Client: The target is a DUF3168 domain-containing protein from Nitratidesulfovibrio.

Target sequence: MSGVDFEQVMQAALAADAGVAGIVSRRIFPLSAPKGAPLPFITYQRVSGAPEAVLDGDAPCERISIQIDAWAKTYAEAKRLAKAVRGVMTGAEFAAELDEDRDLSDEEARVCRVSMDFIVWA

Starting minibinder: SREERELRRAIERYAERFAERRRRAGGGPLDQVDTAIAINLAMARELLAEGDYELVRSYLAELAELL

A model of the two together, with the target as the first chain:
Amino acid sequence: MSGVDFEQVMQAALAADAGVAGIVSRRIFPLSAPKGAPLPFITYQRVSGAPEAVLDGDAPCERISIQIDAWAKTYAEAKRLAKAVRGVMTGAEFAAELDEDRDLSDEEARVCRVSMDFIVWA
Amino acid sequence: SREERELRRAIERYAERFAERRRRAGGGPLDQVDTAIAINLAMARELLAEGDYELVRSYLAELAELL
């Protein structure tokens, strides 16, 4: 499990947040969701990039770039889910910076996605 | 329960396949797929302990696709 500690902490924090859990329950998946997973759900993945150690001397501080996608049947639902996720990530535990977001919705196919890129120093 | 035991055995079968995959790769750093497998196994175990068997099945379904 070495190298996945941040992802596990983040997944636990998202699952513990009442706003997020009230929308997706525990449907929070690394990389991809299982086929047929009921909407709404969250997927996430670490975006490629070099870890960066700071020079404070005691412990390295890693710059983590992570993509979190909020998936739902409608655009409004996806945006509500994305807002809940953003609240957790930018709050005190992670103090993440939202670097970019993208609305990747196809309401005809009834699959809407808001994709968010966060920067976290862990 | 019977369902708990069946799900536990399924989790352990995937854990063994993951360990074999890791041995064949020489035990190097986890790539993105290996990371997803490791997290899905951890979540399946946690959800099994909490009794959320339908969610365990969701994580097992993803493991079947990854492995």

Consultant: Every structure and binding outcome here is computed, and none is measured.

Client: The first round changes the binder's Leu55 to Met. In helix 3, that leucine rests against the target's Arg26. What happens?

Consultant: The design is predicted to bind far more tightly and becomes the baseline, the best so far, on which further substitutions are made. Met55 keeps Arg26 and reaches the target's Arg27 too. Its longer, flexible chain probably fits better along the arginines' hydrocarbon stems.

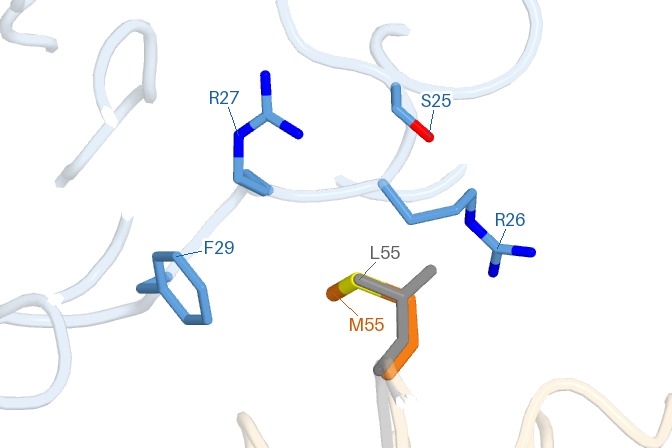
Leu55 to Met near the target's Arg26, Arg27 and Phe29, with the old side chain gray, the new one orange and target residues blue. Only one of the repeated predictions is pictured each time, with dashes for its possible hydrogen bonds; the discussion ignores those that don't recur across predictions.

Client: What about Glu50 to Arg, in helix 2? The glutamate forms a salt bridge with the target's Arg26.

Consultant: The calculation strongly disfavors it, and gives no reliable bound arrangement. A positive charge facing Arg26 likely turns attraction into repulsion.

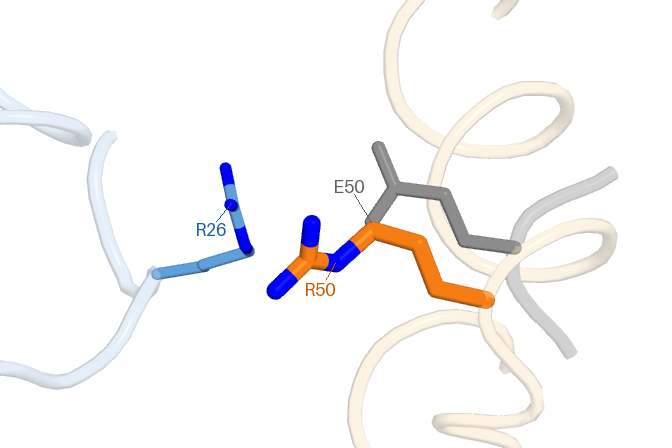
Glu50 to Arg beside the target's Arg26.

Client: Next come Ala36 to Arg and Glu62 to Tyr. Ala36, in helix 2, touches the target's Pro30 and Leu31. Glu62, in helix 3, hydrogen-bonds to the target's Ser32 and meets Pro34.

Consultant: Predicted binding is much weaker, with no trustworthy placement of the binder. Arginine may be too large for alanine's space, but either substitution could be responsible.

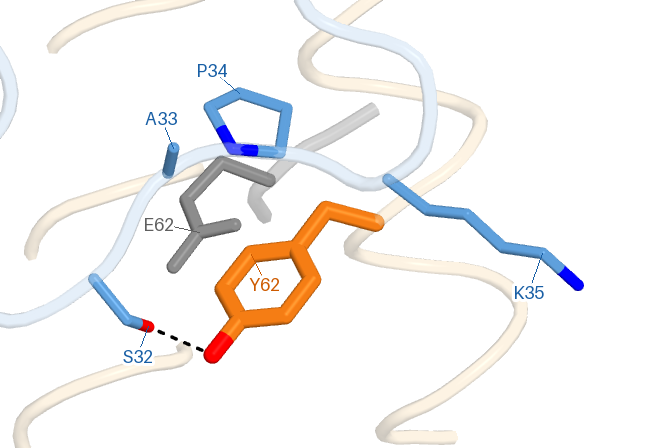
Glu62 to Tyr by the target's Ser32, Ala33, Pro34 and Lys35.

Client: And Ala61 to Gly? This helix 3 alanine only grazes the target's Pro34.

Consultant: That is disfavored by the calculation. Gly61 makes no consistent contact with the target. So faint a touch explains little; glycine's tendency to loosen helices may matter more.

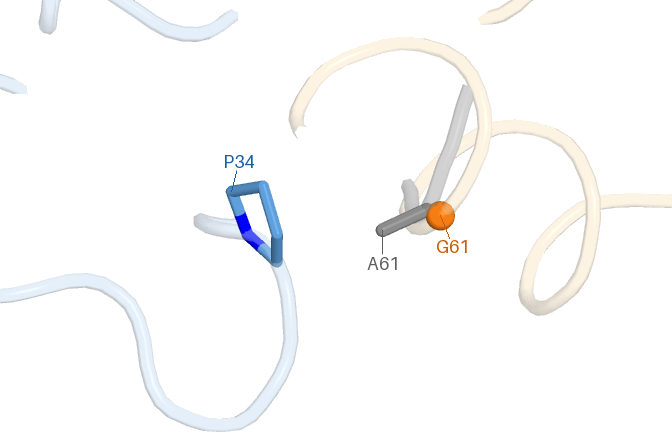
Ala61 to Gly near the target's Pro34.

Client: Suppose helix 2 takes Asn40 to Glu and Ala42 to Gly. Asn40 lies against the target's Pro30, and Ala42 just brushes its Gln8.

Consultant: The pair is predicted to bind far more weakly, and the complex cannot be modelled with confidence. A charge against proline could be costly, as could glycine within the helix; this round cannot separate them.

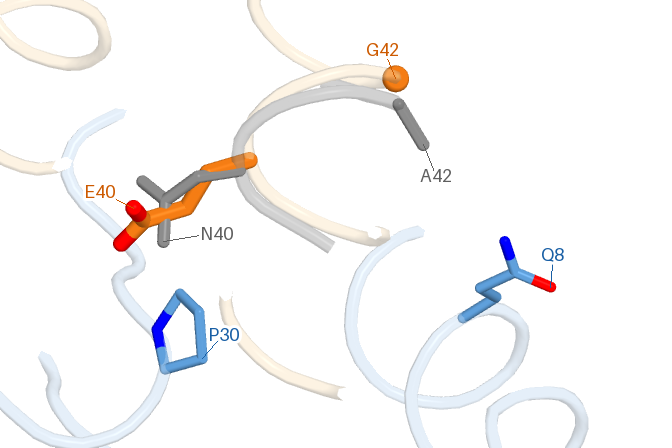
Asn40 to Glu and Ala42 to Gly, with the target's Gln8 and Pro30.

Client: How does Glu62 to Asp fare, given glutamate's contacts with the target's Ser32 and Pro34?

Consultant: Predicted binding is essentially unchanged, so the baseline stays. The shorter Asp62 keeps Pro34 but loses the Ser32 hydrogen bond, while the binder's Leu47 slips off the target's Arg26. Glutamate's hydrogen bond apparently adds little.

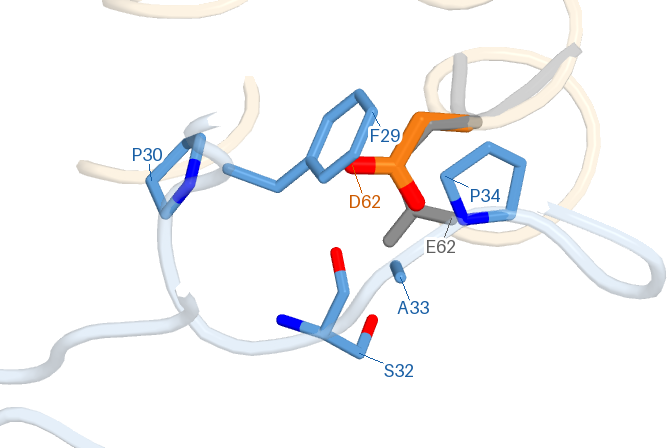
Glu62 to Asp beside the target's Ser32 and Pro34.

Client: What if Glu50 to Val replaces the salt-bridge partner of the target's Arg26?

Consultant: It is heavily disfavored by the calculation. Val50 has no lasting target contact, and the binder's Tyr59 loses its hydrogen bond to the Arg26 backbone. Since neutral and positive replacements both fare poorly, the negative charge itself seems valuable.

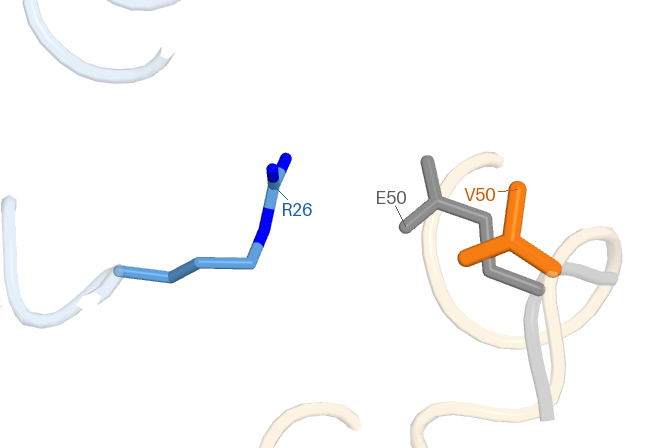
Glu50 to Val near the target's Arg26.

Client: Take Ile39 to Leu, in helix 2. The isoleucine sits among the target's Val4, Glu7 and Pro30.

Consultant: Tighter binding is predicted, and Leu39 joins the baseline. It keeps those neighbors and adds the target's Tyr44. The binder's Met55 also picks up the target's Phe29, although Leu47's contact with Arg26 and Tyr59's backbone bond to it are lost. Branching farther from the backbone probably lets leucine fill this largely nonpolar site better.

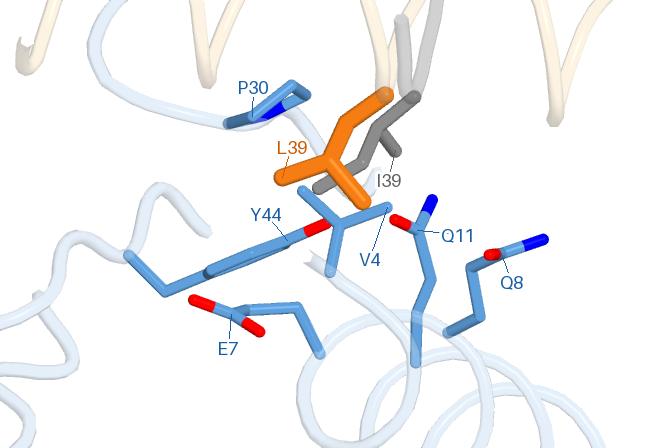
Ile39 to Leu among the target's Val4, Glu7, Pro30 and Tyr44.

Client: Now Ser58 to Phe with Glu65 to Lys, both in helix 3. Ser58 touches the target's Phe29, and Glu65 is at this point only skimming its Lys35.

Consultant: Together they are predicted to bind much more weakly. Phe58 lies against the target's Pro34, Ala37 and Pro38 instead of Phe29, while Lys65 grazes Ser32 and Ala33. The binder's Ala36 loses the target's Pro30, and Tyr59 loses its hydrogen bond to Gln11. The bulky ring may shift the binder, or the lysine may repel Lys35.

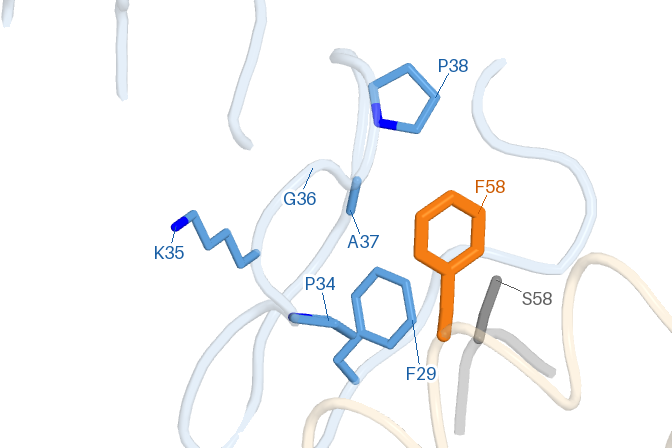
Ser58 to Phe, with the target's Phe29, Pro34, Ala37 and Pro38.

Client: What does Met55 to Arg do? The methionine now spans the target's Arg26, Arg27 and Phe29.

Consultant: The calculation goes strongly against it, finding no dependable binding position. Arginine is also long and flexible, but it presumably brings an unwelcome positive charge to two target arginines.

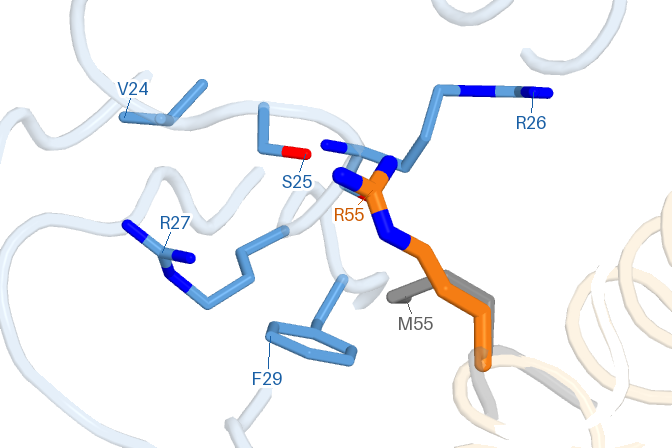
Met55 to Arg, overlaid on the earlier design's pose, near the target's Arg26, Arg27 and Phe29.

Client: Consider Met43 to Asp with Glu65 to Thr. Met43, in helix 2, leans on the target's Gln11; Glu65 has its faint contact with Lys35.

Consultant: Much weaker binding is expected. Asp43 only skims the target's Gln11, Ile28, Pro30 and Tyr44, and Thr65 holds no steady contact. The binder's Ser58 gains the target's Pro34, but Tyr59 again loses its Gln11 bond. A short, charged side chain may suit position 43 poorly, though threonine could share the blame.

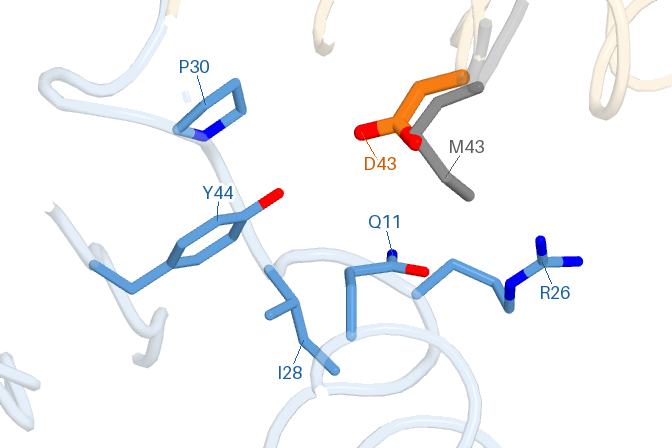
Met43 to Asp near the target's Gln11, Ile28, Pro30 and Tyr44.

Client: And Glu62 to His, where glutamate bonds to the target's Ser32 and touches Pro34?

Consultant: This is favored by the calculation and carried forward. His62 hydrogen-bonds to both the side chain and backbone of Ser32, and rests against Ser32 and Pro34. The binder's Leu47 regains the target's Arg26, while Glu65 meets Pro34 and bonds to the Lys35 backbone. A compact polar ring seems to fit this loop more closely than either acid.

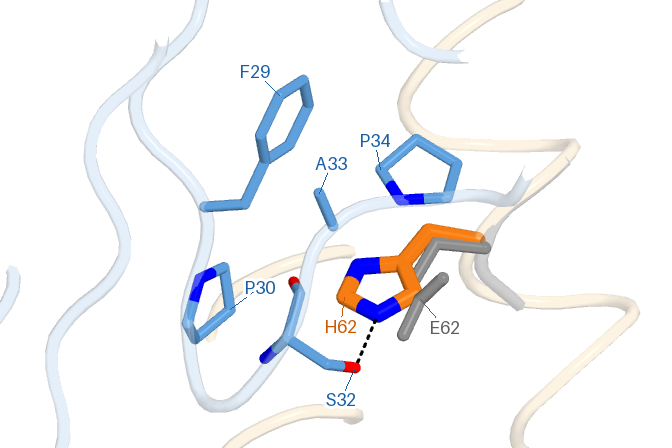
Glu62 to His beside the target's Ser32, Ala33 and Pro34.

Client: What about Met43 to Gln with Leu47 to Met? These helix 2 residues contact the target's Gln11 and Arg26, respectively.

Consultant: The design is predicted to bind more tightly, so both enter the baseline. Each keeps its predecessor's partner, and the binder's loop residue Asp52 gains a salt bridge with Arg26. That bridge may explain the improvement, but neither substitution can be credited alone.

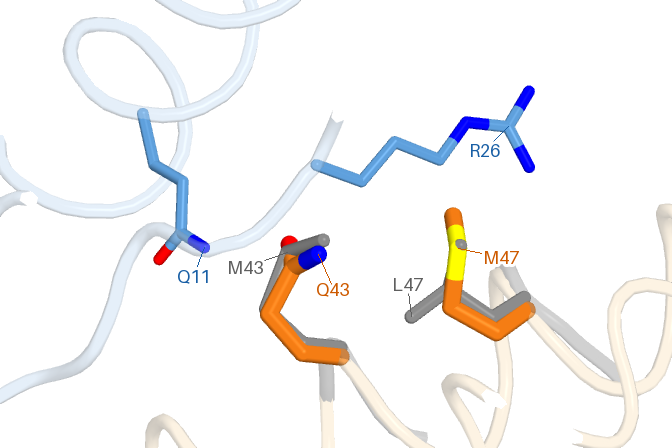
Met43 to Gln and Leu47 to Met, with the target's Gln11 and Arg26.

Client: Then Gln32 to Ile and Gln43 to Pro, in helix 2. Gln32 touches the target's Leu31 and hydrogen-bonds to Gln45 and the Arg46 backbone. Gln43 rests on the target's Gln11.

Consultant: The combination is strongly disfavored by the calculation, and no convincing complex emerges. Isoleucine's side chain cannot make those hydrogen bonds, and proline tends to break helices. Either might be enough.

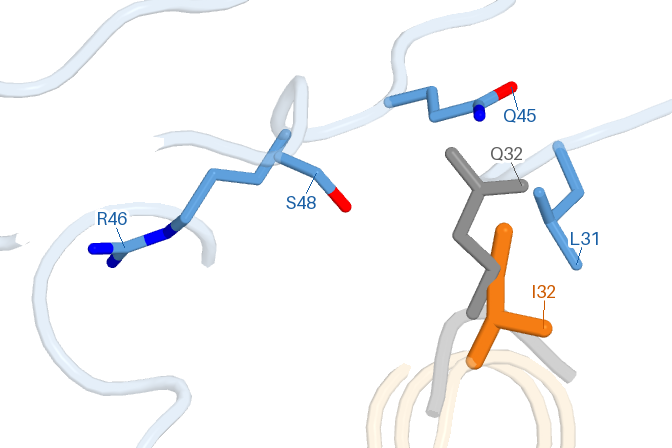
Gln32 to Ile near the target's Leu31, Gln45 and Arg46.

Client: How about Tyr59 to Leu, in helix 3? The tyrosine lies against the target's Phe29 and hydrogen-bonds to Gln11 and the Ile28 backbone.

Consultant: Predicted binding falls sharply. Leu59 retains Phe29 but neither hydrogen bond. The binder's Gln43 leaves Gln11 to bond with the target's backbone at Arg26 and Ile28, Asp52 loses its salt bridge, and Glu65 loses Pro34. Tyrosine's ring and hydroxyl likely anchor the arrangement in a way leucine cannot.

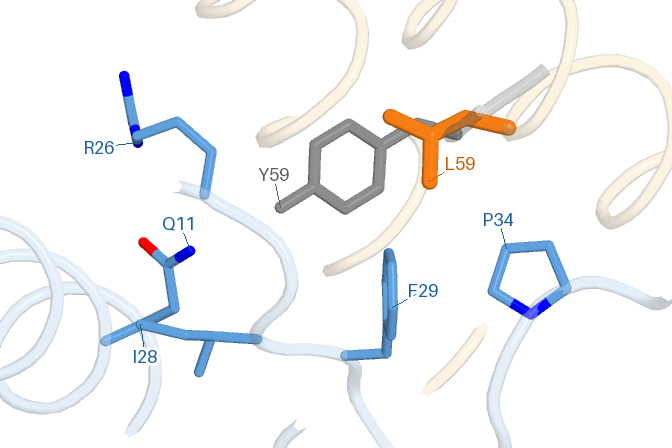
Tyr59 to Leu among the target's Gln11, Ile28 and Phe29.

Client: Next are Leu39 to Arg and Ala42 to Ile. Leu39 nestles among the target's Val4, Glu7, Pro30 and Tyr44, while Ala42 brushes Gln8.

Consultant: This variant is expected to bind far more weakly. Arg39 forms a salt bridge with the target's Asp5 and touches Glu7, Gln8 and Pro30, but gives up Val4 and Tyr44. Ile42 still only brushes Gln8, to which the binder's Glu46 now hydrogen-bonds. The new polar contacts perhaps cannot repay the lost nonpolar fit, though isoleucine's part is unresolved.

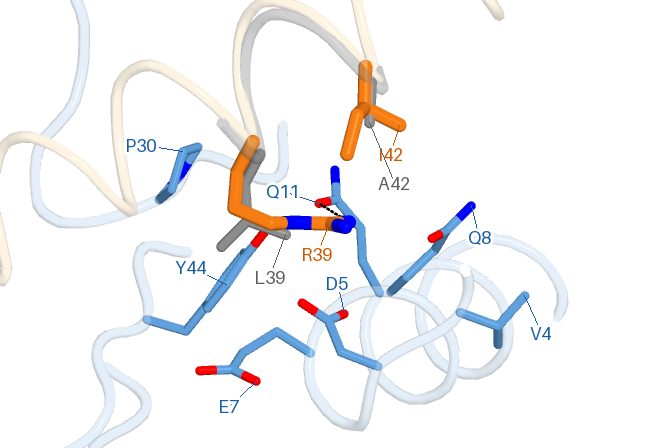
Leu39 to Arg and Ala42 to Ile, with the target's Val4, Asp5, Gln8 and Tyr44.

Client: And Gln43 to His with Glu65 to Trp? Gln43 contacts the target's Gln11; Glu65 touches its Pro34 and Lys35 and bonds to the Lys35 backbone.

Consultant: The calculation disfavors them by a wide margin. His43 stays against Gln11 and adds hydrogen bonds to it and the target's Tyr44, whereas Trp65 finds no stable contact. Losing glutamate's hold on the loop may outweigh those additions, but the effects are not separated.

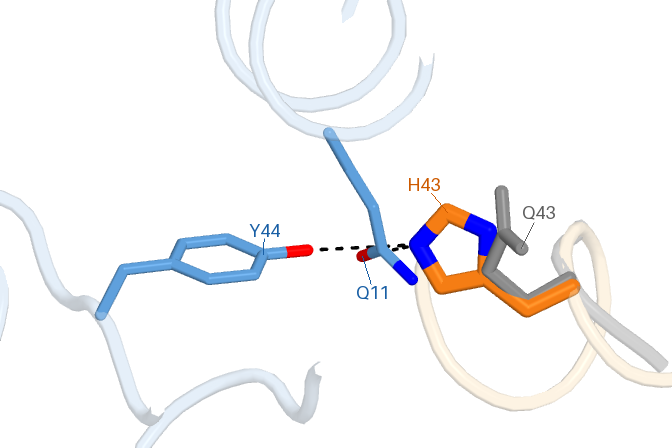
Gln43 to His beside the target's Gln11 and Tyr44.

Client: Which design comes out best overall?

Consultant: The one combining Leu55 to Met, Ile39 to Leu, Glu62 to His, Met43 to Gln and Leu47 to Met. It is predicted to bind far more tightly than the start, with a confidently modelled interface.

Final sequence: SREERELRRAIERYAERFAERRRRAGGGPLDQVDTAIALNLAQAREMLAEGDYEMVRSYLAHLAELL

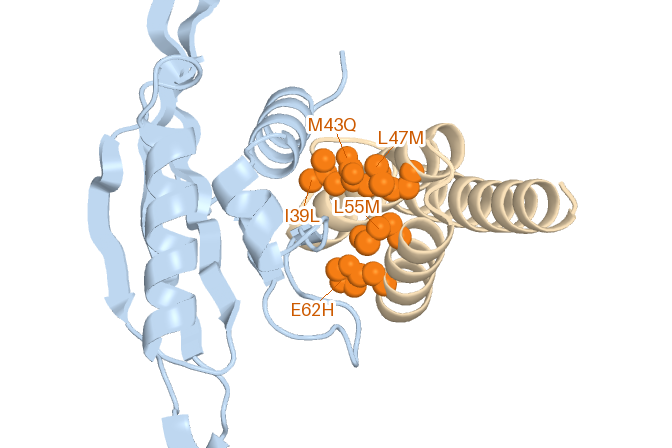
The whole final complex, with the target pale blue, the binder pale orange and side chains that differ from the start as orange spheres.

Client: So what does this target want from a binder?

Consultant: The predictions favor surrounding the target's Arg26 with acids and flexible nonpolar chains: the binder's Glu50 and Asp52, with Met47 and Met55. They favor leucine at 39 against the target's Val4, Pro30 and Tyr44, tyrosine at 59 linking Gln11, Ile28 and Phe29, and histidine at 62 on the Ser32 loop.

The best model also has polar Gln32, Asn40, Gln43 and Glu65 and small Ala36 and Ser58 on the binder's contact face. These were changed only in pairs, so their individual needs are less certain.

The predictions argue against positive charge near the target's Arg26, removing the acid at 50 and trading Tyr59 for leucine. Glycine or proline within the binder's helices also looks unfavorable, as do new polar contacts that come at the expense of an established fit.